Target, an antitoxin from Brevibacterium: MTGSDSSRDDYSAGRRRSRRNSPNFDRENIREELARILQRAQAVASTPRDDFVAGAPSYDVASMVIIRLASLTERAEFAPWLDELTPMEVTAIRATRNIAAHAGYTAVNNEVFWNAVTVRVPEIIGRLLKH

Starting nanobody: EVQLVESGGGLVQAGGSLRLFCAASGFTLSNLYMAWLRQAPGKRREWVALISNDGSTDYADSVKDRFTISRDNAKNTVSLQMNSLKPEDTAIYFCARLDGLDFDLWGQGTQVTVSS

Structure prediction before any mutation:
């Protein structure tokens, strides 16, 4: 990734840099996104399970949690983190995004989706944040 | 009792085709996401194809345009049509059910061997 936004990051040092992909910058961006996803998953967990149906606000937040997590696994700068996940976990996350994006869970599937967002996502993010 | 049973594997020459079948018993697969995965000798199990409850599909890049996953809800089956087979497709192929963020039910697998 290049930042030839010649404005900010170079001013105190005065100088020129080739294109650089700063591992610390990418790592902090990934950690910030993980923290935001976790915060939203925790917010869903704080709402009543009985309200969790398609069309409810908590369901929309849960859908966003899965969509953002799956998209994160597809970003190039996330590649160092993929070793903290199994290929099966990655496949399952992306498949669950497909379900969430299209809606259409039955009541039984809503219970599975609730557990995925409120239990499994926090467990996965906890592992990733220790990376 | 709940199980998945794969069939249709065998020995085939490179360039050939096979069709795998996965029969579900003890539950109905029509509202579930189903997948085919494979495991080559000495390698980790990898996903191959996925089919959603609405019929949408996704494929690993290595098999795209050669493999087709489909479902037959009336027969409670999922199938995998494999065309233009290559020696690197040699593996045990597994059918699996996706339940949340887990593949929670697997068949015992069916062997596919592609000779050059």

The site is a largely helical face of the target, running from about Met88 to Arg120 and including a loop around Thr106. The binder's CDR3 lies against target Thr96, Ala116 and Arg120, its CDR1 reaches Ile99, and its framework covers Met88 and Thr91. Nanobody residues are numbered sequentially, not by an antibody scheme.

All structures and binding outcomes here are computed, with no affinity measurement behind them. Each mutant is built on and compared with the baseline, the best design up to that point.

## Mutant 1: positions 33, 56 and 101

Tyrosine 33, serine 56 and leucine 101 all go to lysine. Binder Tyr33 rests on target Ala95, Asn98 and Ile99 and hydrogen-bonds to the Ile99 backbone. Binder Ser56 has no stable contact, while Leu101 sits among target Ile93, Thr96, Ala116 and Arg120.

Predicted binding is greatly weakened, and the baseline stands. No reliable pose emerges. A positive charge in the mostly nonpolar surroundings of position 101 is a plausible cause, though the three mutations cannot be separated.

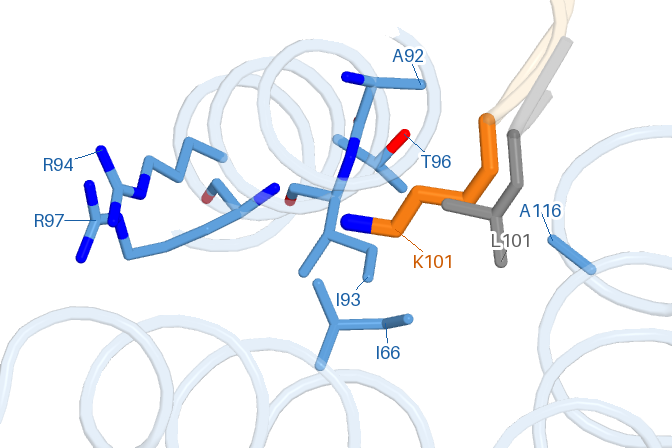
Leucine 101 (gray) to lysine (orange), with the mutant laid onto the earlier pose near target Ile93, Thr96 and Ala116 (blue). Only one of the repeated predictions is pictured each time, with dashes for its possible hydrogen bonds; some don't hold up in repeat predictions, and the text doesn't count them.

## Mutant 2: position 101

Leucine 101 goes to phenylalanine, alone, in the pocket formed by target Ile93, Thr96, Ala116 and Arg120.

The complex is predicted to form less readily, so leucine stays. The binder has no convincing placement. Both side chains are hydrophobic, which suggests that shape matters and a rigid ring fits poorly.

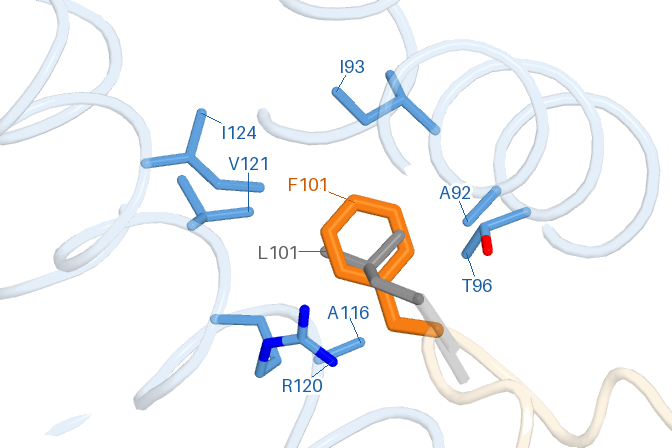
Leucine 101 to phenylalanine, with target Ile93, Thr96, Ala116 and Arg120.

## Mutant 3: position 102

Aspartate 102 to tryptophan replaces the CDR3 residue that forms a salt bridge with target Arg120.

The result is a worse predicted binder, with no dependable pose, and it is dropped. Tryptophan removes the charge pairing and adds considerable bulk, and either could be responsible.

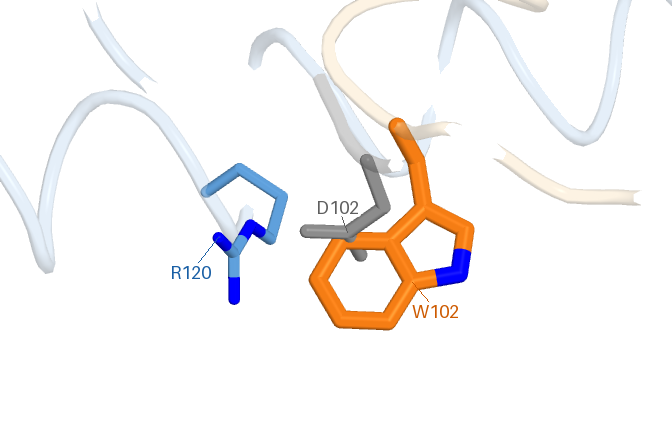
Aspartate 102 to tryptophan, beside target Arg120.

## Mutant 4: position 101

Leucine 101 to serine puts a small hydroxyl side chain where leucine meets target Ile93, Thr96, Ala116 and Arg120.

The binding prediction falls far below the baseline, which is kept. The pose is uncertain. Serine probably leaves the pocket unfilled, and losing that nonpolar packing appears to cost more than enlarging the side chain to phenylalanine.

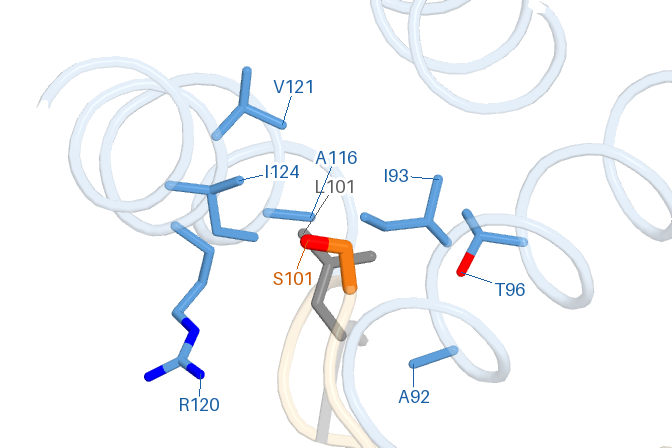
Leucine 101 to serine, among target Ile93, Thr96, Ala116 and Arg120.

## Mutant 5: positions 33, 100 and 102

Tyrosine 33 goes to threonine, and glycine 100 and aspartate 102 both go to asparagine. In the baseline, these residues respectively cover target Ala95, Asn98 and Ile99, make a backbone hydrogen bond to Thr96, and pair with Arg120.

The complex is expected to form about as readily as before, and the baseline is unchanged. Binder Thr33 keeps only target Ile99, Asn102 just grazes Ala92 and Arg120, and Leu101 loses Ile93. Binder Asn100, however, contacts target Asn115 and hydrogen-bonds with Ala116 and Arg120. These gains may offset the losses, and evidently neither the tyrosine nor the salt bridge is indispensable.

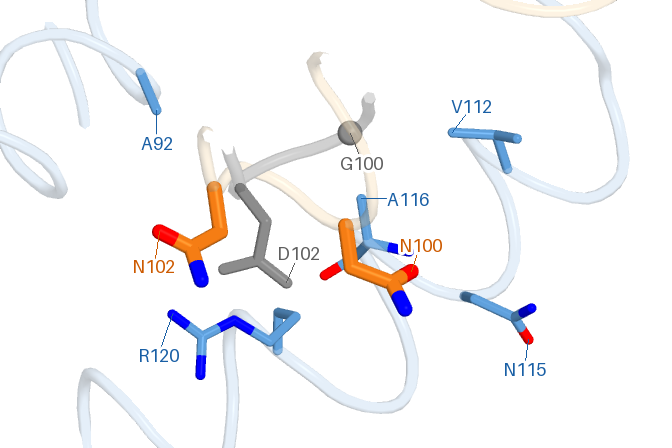
Glycine 100 and aspartate 102 to asparagine, with target Asn115, Ala116 and Arg120.

## Mutant 6: positions 52, 100 and 103

Serine 52 goes to threonine, glycine 100 to serine and phenylalanine 103 to valine. Binder Ser52 has no lasting contact, Gly100 bonds through its backbone to target Thr96, and Phe103 lies on target Met88 and Thr91.

This is a poorer binder by prediction, lacks a trustworthy pose, and is set aside. Valine may be too short to cover Met88 and Thr91, but it is not tested alone.

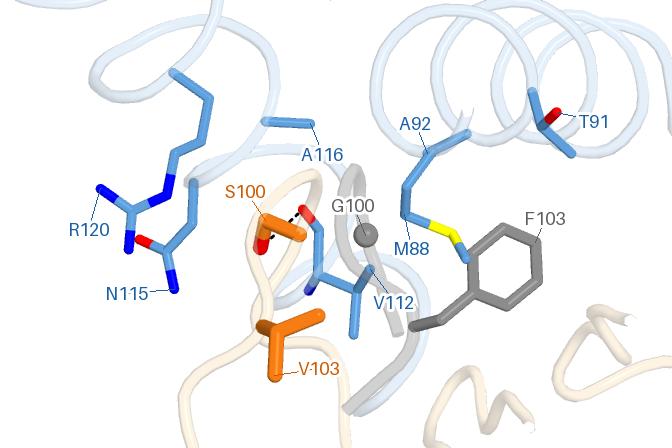
Glycine 100 to serine and phenylalanine 103 to valine, with target Met88, Thr91 and Ala116.

## Mutant 7: positions 33, 53 and 102

Tyrosine 33 goes to histidine, asparagine 53 to serine and aspartate 102 to tryptophan. The tyrosine covers the patch around target Ile99, the asparagine has no steady partner, and the aspartate pairs with target Arg120.

Modelled binding is weakened, and none of the three is kept. The placement is again unresolved. Tryptophan 102 is unfavorable by itself and could account for the result.

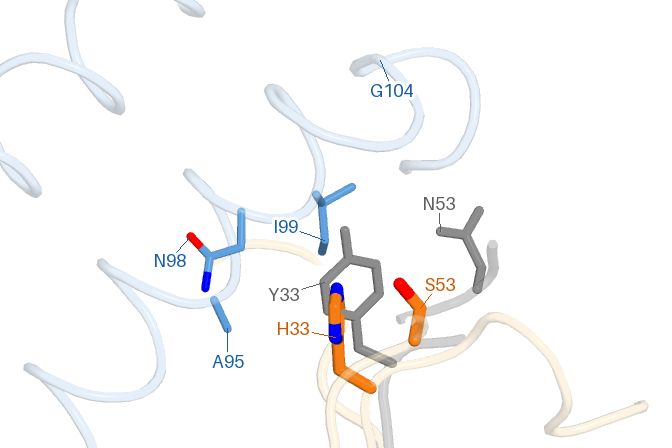
Tyrosine 33 to histidine and asparagine 53 to serine, near target Asn98, Ile99 and Gly104.

## Mutant 8: positions 33, 102 and 103

Tyrosine 33 goes to serine, aspartate 102 to tyrosine and phenylalanine 103 to lysine. The original residues engage the target around Ile99, at Arg120, and at Met88 and Thr91, respectively.

The complex is predicted to form far less readily, so the baseline holds. No clear pose is found. Three parts of the interface are disturbed together, and exchanging a ring for a charge beside target Met88 may be especially costly.

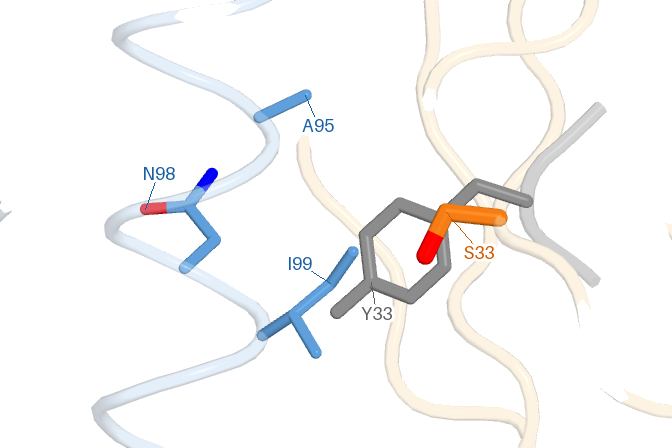
Tyrosine 33 to serine, with target Ala95, Asn98 and Ile99.

## Mutant 9: positions 53, 101 and 103

Asparagine 53 goes to threonine, leucine 101 to valine and phenylalanine 103 to isoleucine. Binder Asn53 has no stable contact, Leu101 fills the pocket by target Ile93, and Phe103 covers target Met88 and Thr91.

A worse predicted binder results, without a settled pose, and it is discarded. Both CDR3 replacements stay hydrophobic but are smaller and branch close to the backbone, so they may not reach their partners.

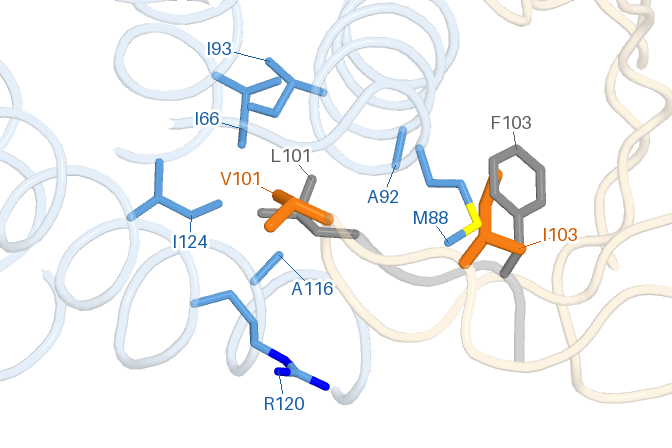
Leucine 101 to valine and phenylalanine 103 to isoleucine, with target Met88, Ile93 and Ala116.

## Mutant 10: positions 33, 56 and 58

Tyrosine 33 and serine 56 go to asparagine, and aspartate 58 to phenylalanine. Binder Tyr33 touches target Ala95, Asn98 and Ile99, while the two CDR2 residues have no steady contacts.

Predicted binding is improved, and this becomes the baseline. Binder Asn33 retains target Ile99, Asn56 brushes Ala103, and Phe58 lies against Asn98 and His102. The unmutated binder Asn53 now reaches target Thr106 and Asn109, although Phe103 loses Met88. The gain plausibly comes from bringing CDR2 into the interface, with a ring adding contact where aspartate made none, but no mutation can be credited individually.

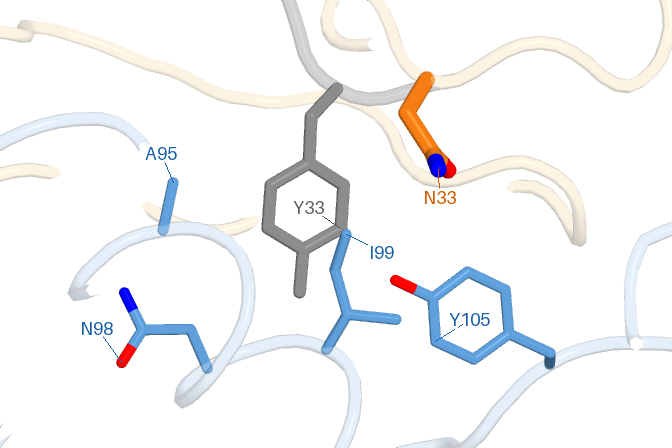
Tyrosine 33 to asparagine, with target Ala95, Asn98, Ile99 and Tyr105.

## Mutant 11: position 53

Asparagine 53 goes to arginine. The asparagine contacts target Tyr105 and Asn109 and hydrogen-bonds to both the backbone and side chain of Thr106.

With this mutation the complex is expected to form less readily, and the baseline stays. Binder Arg53 touches only target Ala107, and binder Asn31 loses its backbone hydrogen bond to target Asn109. In this setting, the longer side chain seems unable to reproduce asparagine's bonds to the loop.

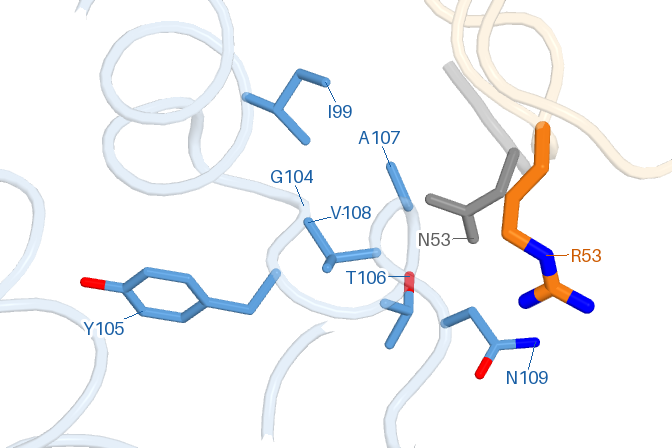
Asparagine 53 to arginine, by target Tyr105, Thr106, Ala107 and Asn109.

## Mutant 12: positions 33, 100 and 103

Asparagine 33 goes to phenylalanine, and glycine 100 and phenylalanine 103 both go to leucine. Binder Asn33 touches target Ile99, Gly100 bonds to Thr96, and Phe103 now rests on Thr91 and Ala92.

The mutant is a much worse predicted binder and is not kept. Binder Phe33 contacts target Ile99 and Val108, Leu100 meets Thr96, Val108, Val112, Phe113 and Ala116, and Leu103 shifts to Met88. Meanwhile binder Asn31 and Asn53 lose their hydrogen bonds to target Asn109 and the Thr106 backbone. The added bulk may push the binder off that loop, outweighing the new hydrophobic contacts.

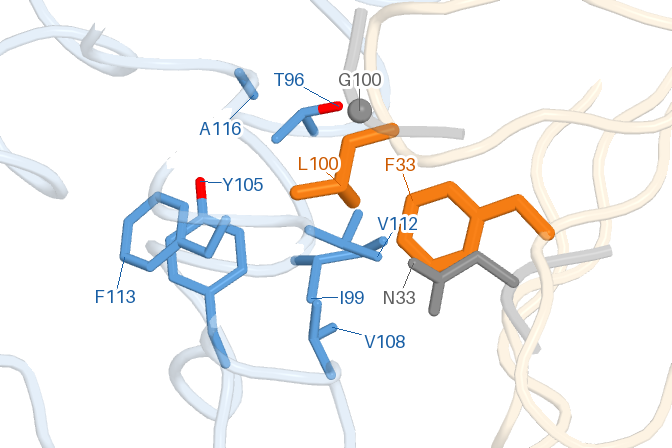
Glycine 100 to leucine and asparagine 33 to phenylalanine, with target Ile99, Val108, Val112 and Phe113.

## Mutant 13: positions 31, 52 and 101

Asparagine 31 goes to histidine, serine 52 to phenylalanine and leucine 101 to methionine. Binder Asn31 makes a backbone hydrogen bond to target Asn109, Ser52 skims Ile99, and Leu101 occupies its pocket, which now includes Ile66.

Computed binding is sharply weakened, leaving the baseline in place. There is no credible pose to inspect. A ring at 52 might crowd the interface, and methionine might fit the pocket less well than leucine.

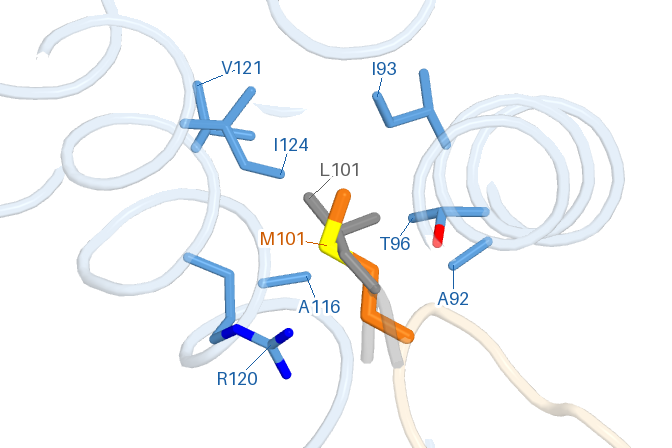
Leucine 101 to methionine, with target Ile93, Thr96, Ala116 and Arg120.

## Mutant 14: positions 53, 100 and 102

Asparagine 53 goes to arginine, glycine 100 to proline and aspartate 102 to glutamate. The old residues respectively hold the target's Thr106 loop, bond to Thr96 and pair with Arg120.

The complex is predicted to form more readily, and all three mutations enter the baseline. Binder Arg53 hydrogen-bonds to the target Thr106 backbone and lies along Thr106 and Val108, with binder Leu32 also reaching Val108. Binder Pro100 meets target Tyr105 and Phe113, and Glu102 keeps the Arg120 salt bridge while adding packing. Binder Leu101 takes over the backbone bond to target Thr96 but loses packing on Thr96 and Arg120, and the bond from binder Asn31 disappears.

Arginine 53 was unfavorable alone, so its value seems to depend on its companions. Proline may stiffen CDR3 in a way that lets arginine settle against the loop.

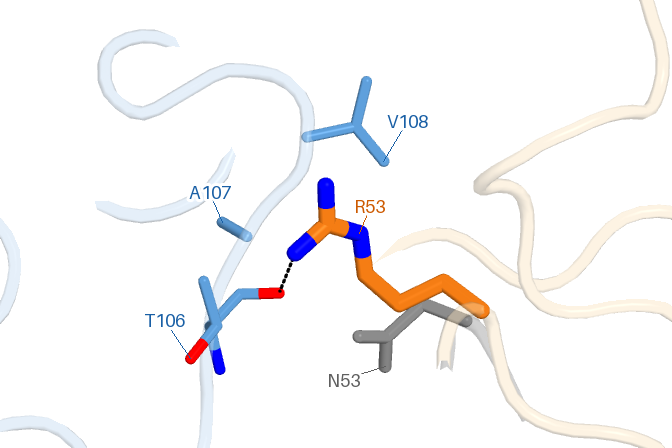
Asparagine 53 to arginine, with the old binder laid onto the new pose beside target Thr106, Ala107 and Val108.

## Mutant 15: position 53

Arginine 53 to leucine replaces the side chain that bonds to the target Thr106 backbone and rests on Thr106 and Val108.

This gives a far worse predicted binder, so arginine stays. Binder Leu53 makes only glancing contact with target Thr106 and Asn109. Binder Leu32 loses target Val108, Asp99 loses Val112, and Pro100 trades Phe113 for Val112, though Leu101 regains Thr96. Leucine's side chain cannot donate a hydrogen bond, which probably loosens the hold on the loop.

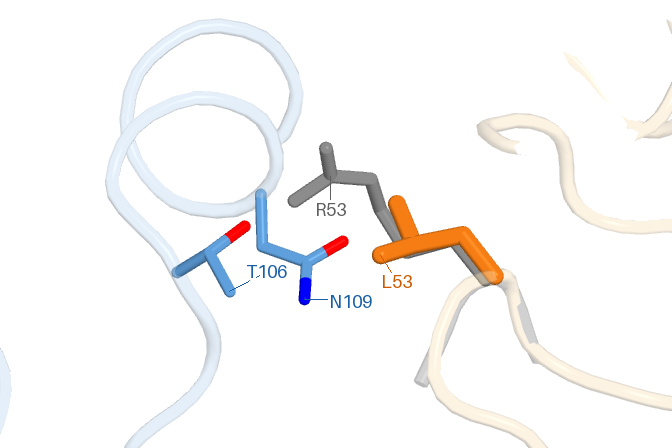
Arginine 53 to leucine, with the old binder laid onto the new pose near target Thr106 and Asn109.

## Mutant 16: position 99

Aspartate 99 goes to threonine in CDR3, where the aspartate lies against target Val112.

Predicted binding is improved, and the mutant becomes the baseline. Binder Thr99 only lightly touches target Thr96 and Val112, so contacts do not explain the gain. Removing a charge from beside a nonpolar residue may ease the cost of shedding water.

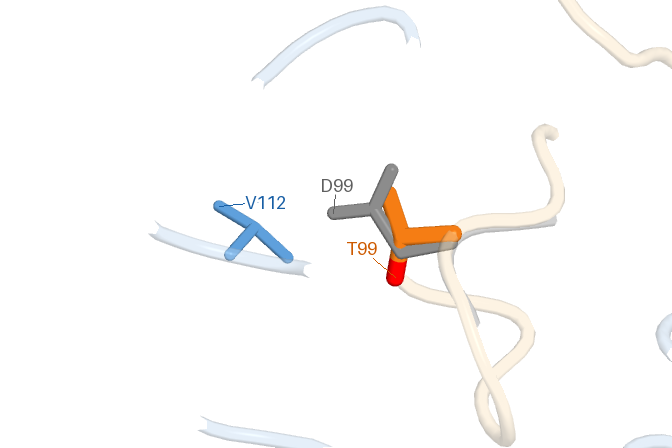
Aspartate 99 to threonine, next to target Val112.

## Mutant 17: position 53

Arginine 53 to serine shortens the side chain that bonds to target Thr106 and extends over Val108.

The complex is expected to form less readily, and arginine is retained. Binder Ser53 hydrogen-bonds to the target Gly104 backbone instead, while binder Leu32 loses target Val108 and Ser52 loses Ile99. Serine seems to offer the polarity the loop needs without enough reach.

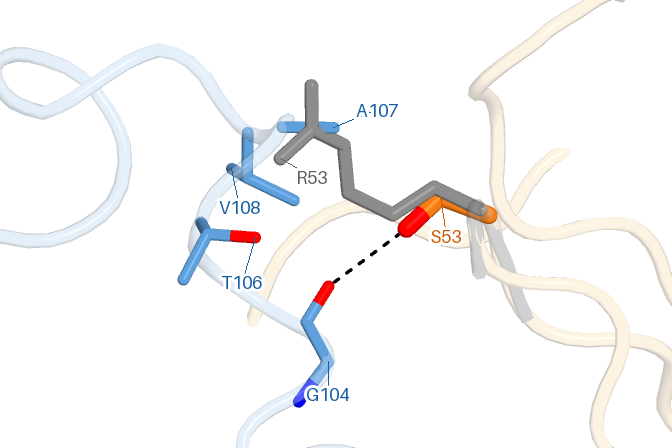
Arginine 53 to serine, with target Gly104, Thr106 and Val108.

## The resulting design

The best design is mutant 16: EVQLVESGGGLVQAGGSLRLFCAASGFTLSNLNMAWLRQAPGKRREWVALISRDGNTFYADSVKDRFTISRDNAKNTVSLQMNSLKPEDTAIYFCARLTPLEFDLWGQGTQVTVSS

It carries Asn33, Arg53, Asn56, Phe58, Thr99, Pro100 and Glu102 in place of the starting residues. Its modelled interface is confident, and it is predicted to bind far better than the starting nanobody.

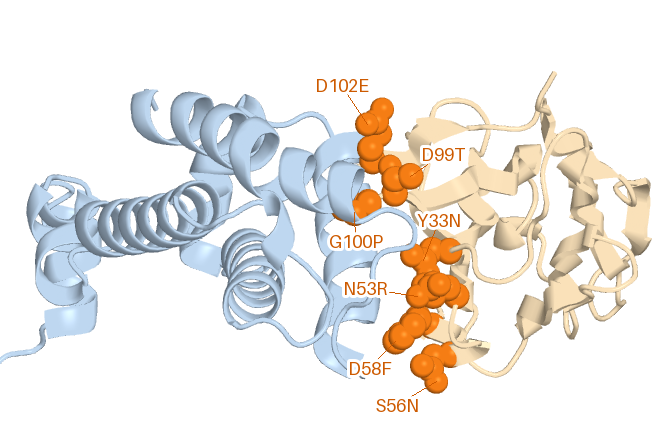
The whole final complex, with the target pale blue, the binder pale orange and the side chains that differ from the start as orange spheres.

## What the target wants

On the helices, the predictions favor well-fitted nonpolar side chains. Binder Leu101 sits against target Ile66, Ile93 and Ala116, and every mutant replacing it fares worse. Binder Phe103 and the framework's Leu37 and Trp106 cover target Met88, while Leu50 and Leu98 cover Ala95. Replacements for Phe103 also fare poorly, though only tested in combination.

Around target Ile99 and His102, the favored set is a compact residue at binder 33, a hydrogen-bonding asparagine at 56 and an aromatic ring at 58. The target's Thr106 loop calls for a donor at binder 53 that reaches its backbone: asparagine with the original CDR3, or arginine alongside Pro100 and Glu102. In CDR3, the predictions favor neutral threonine at 99, proline at 100 against target Tyr105 and Phe113, and an acid at 102 facing Arg120.

They argue against resizing Leu101, placing tryptophan at 102, using leucine or serine in place of Arg53, and adding hydrophobic bulk at the expense of hydrogen bonds to the target's loop.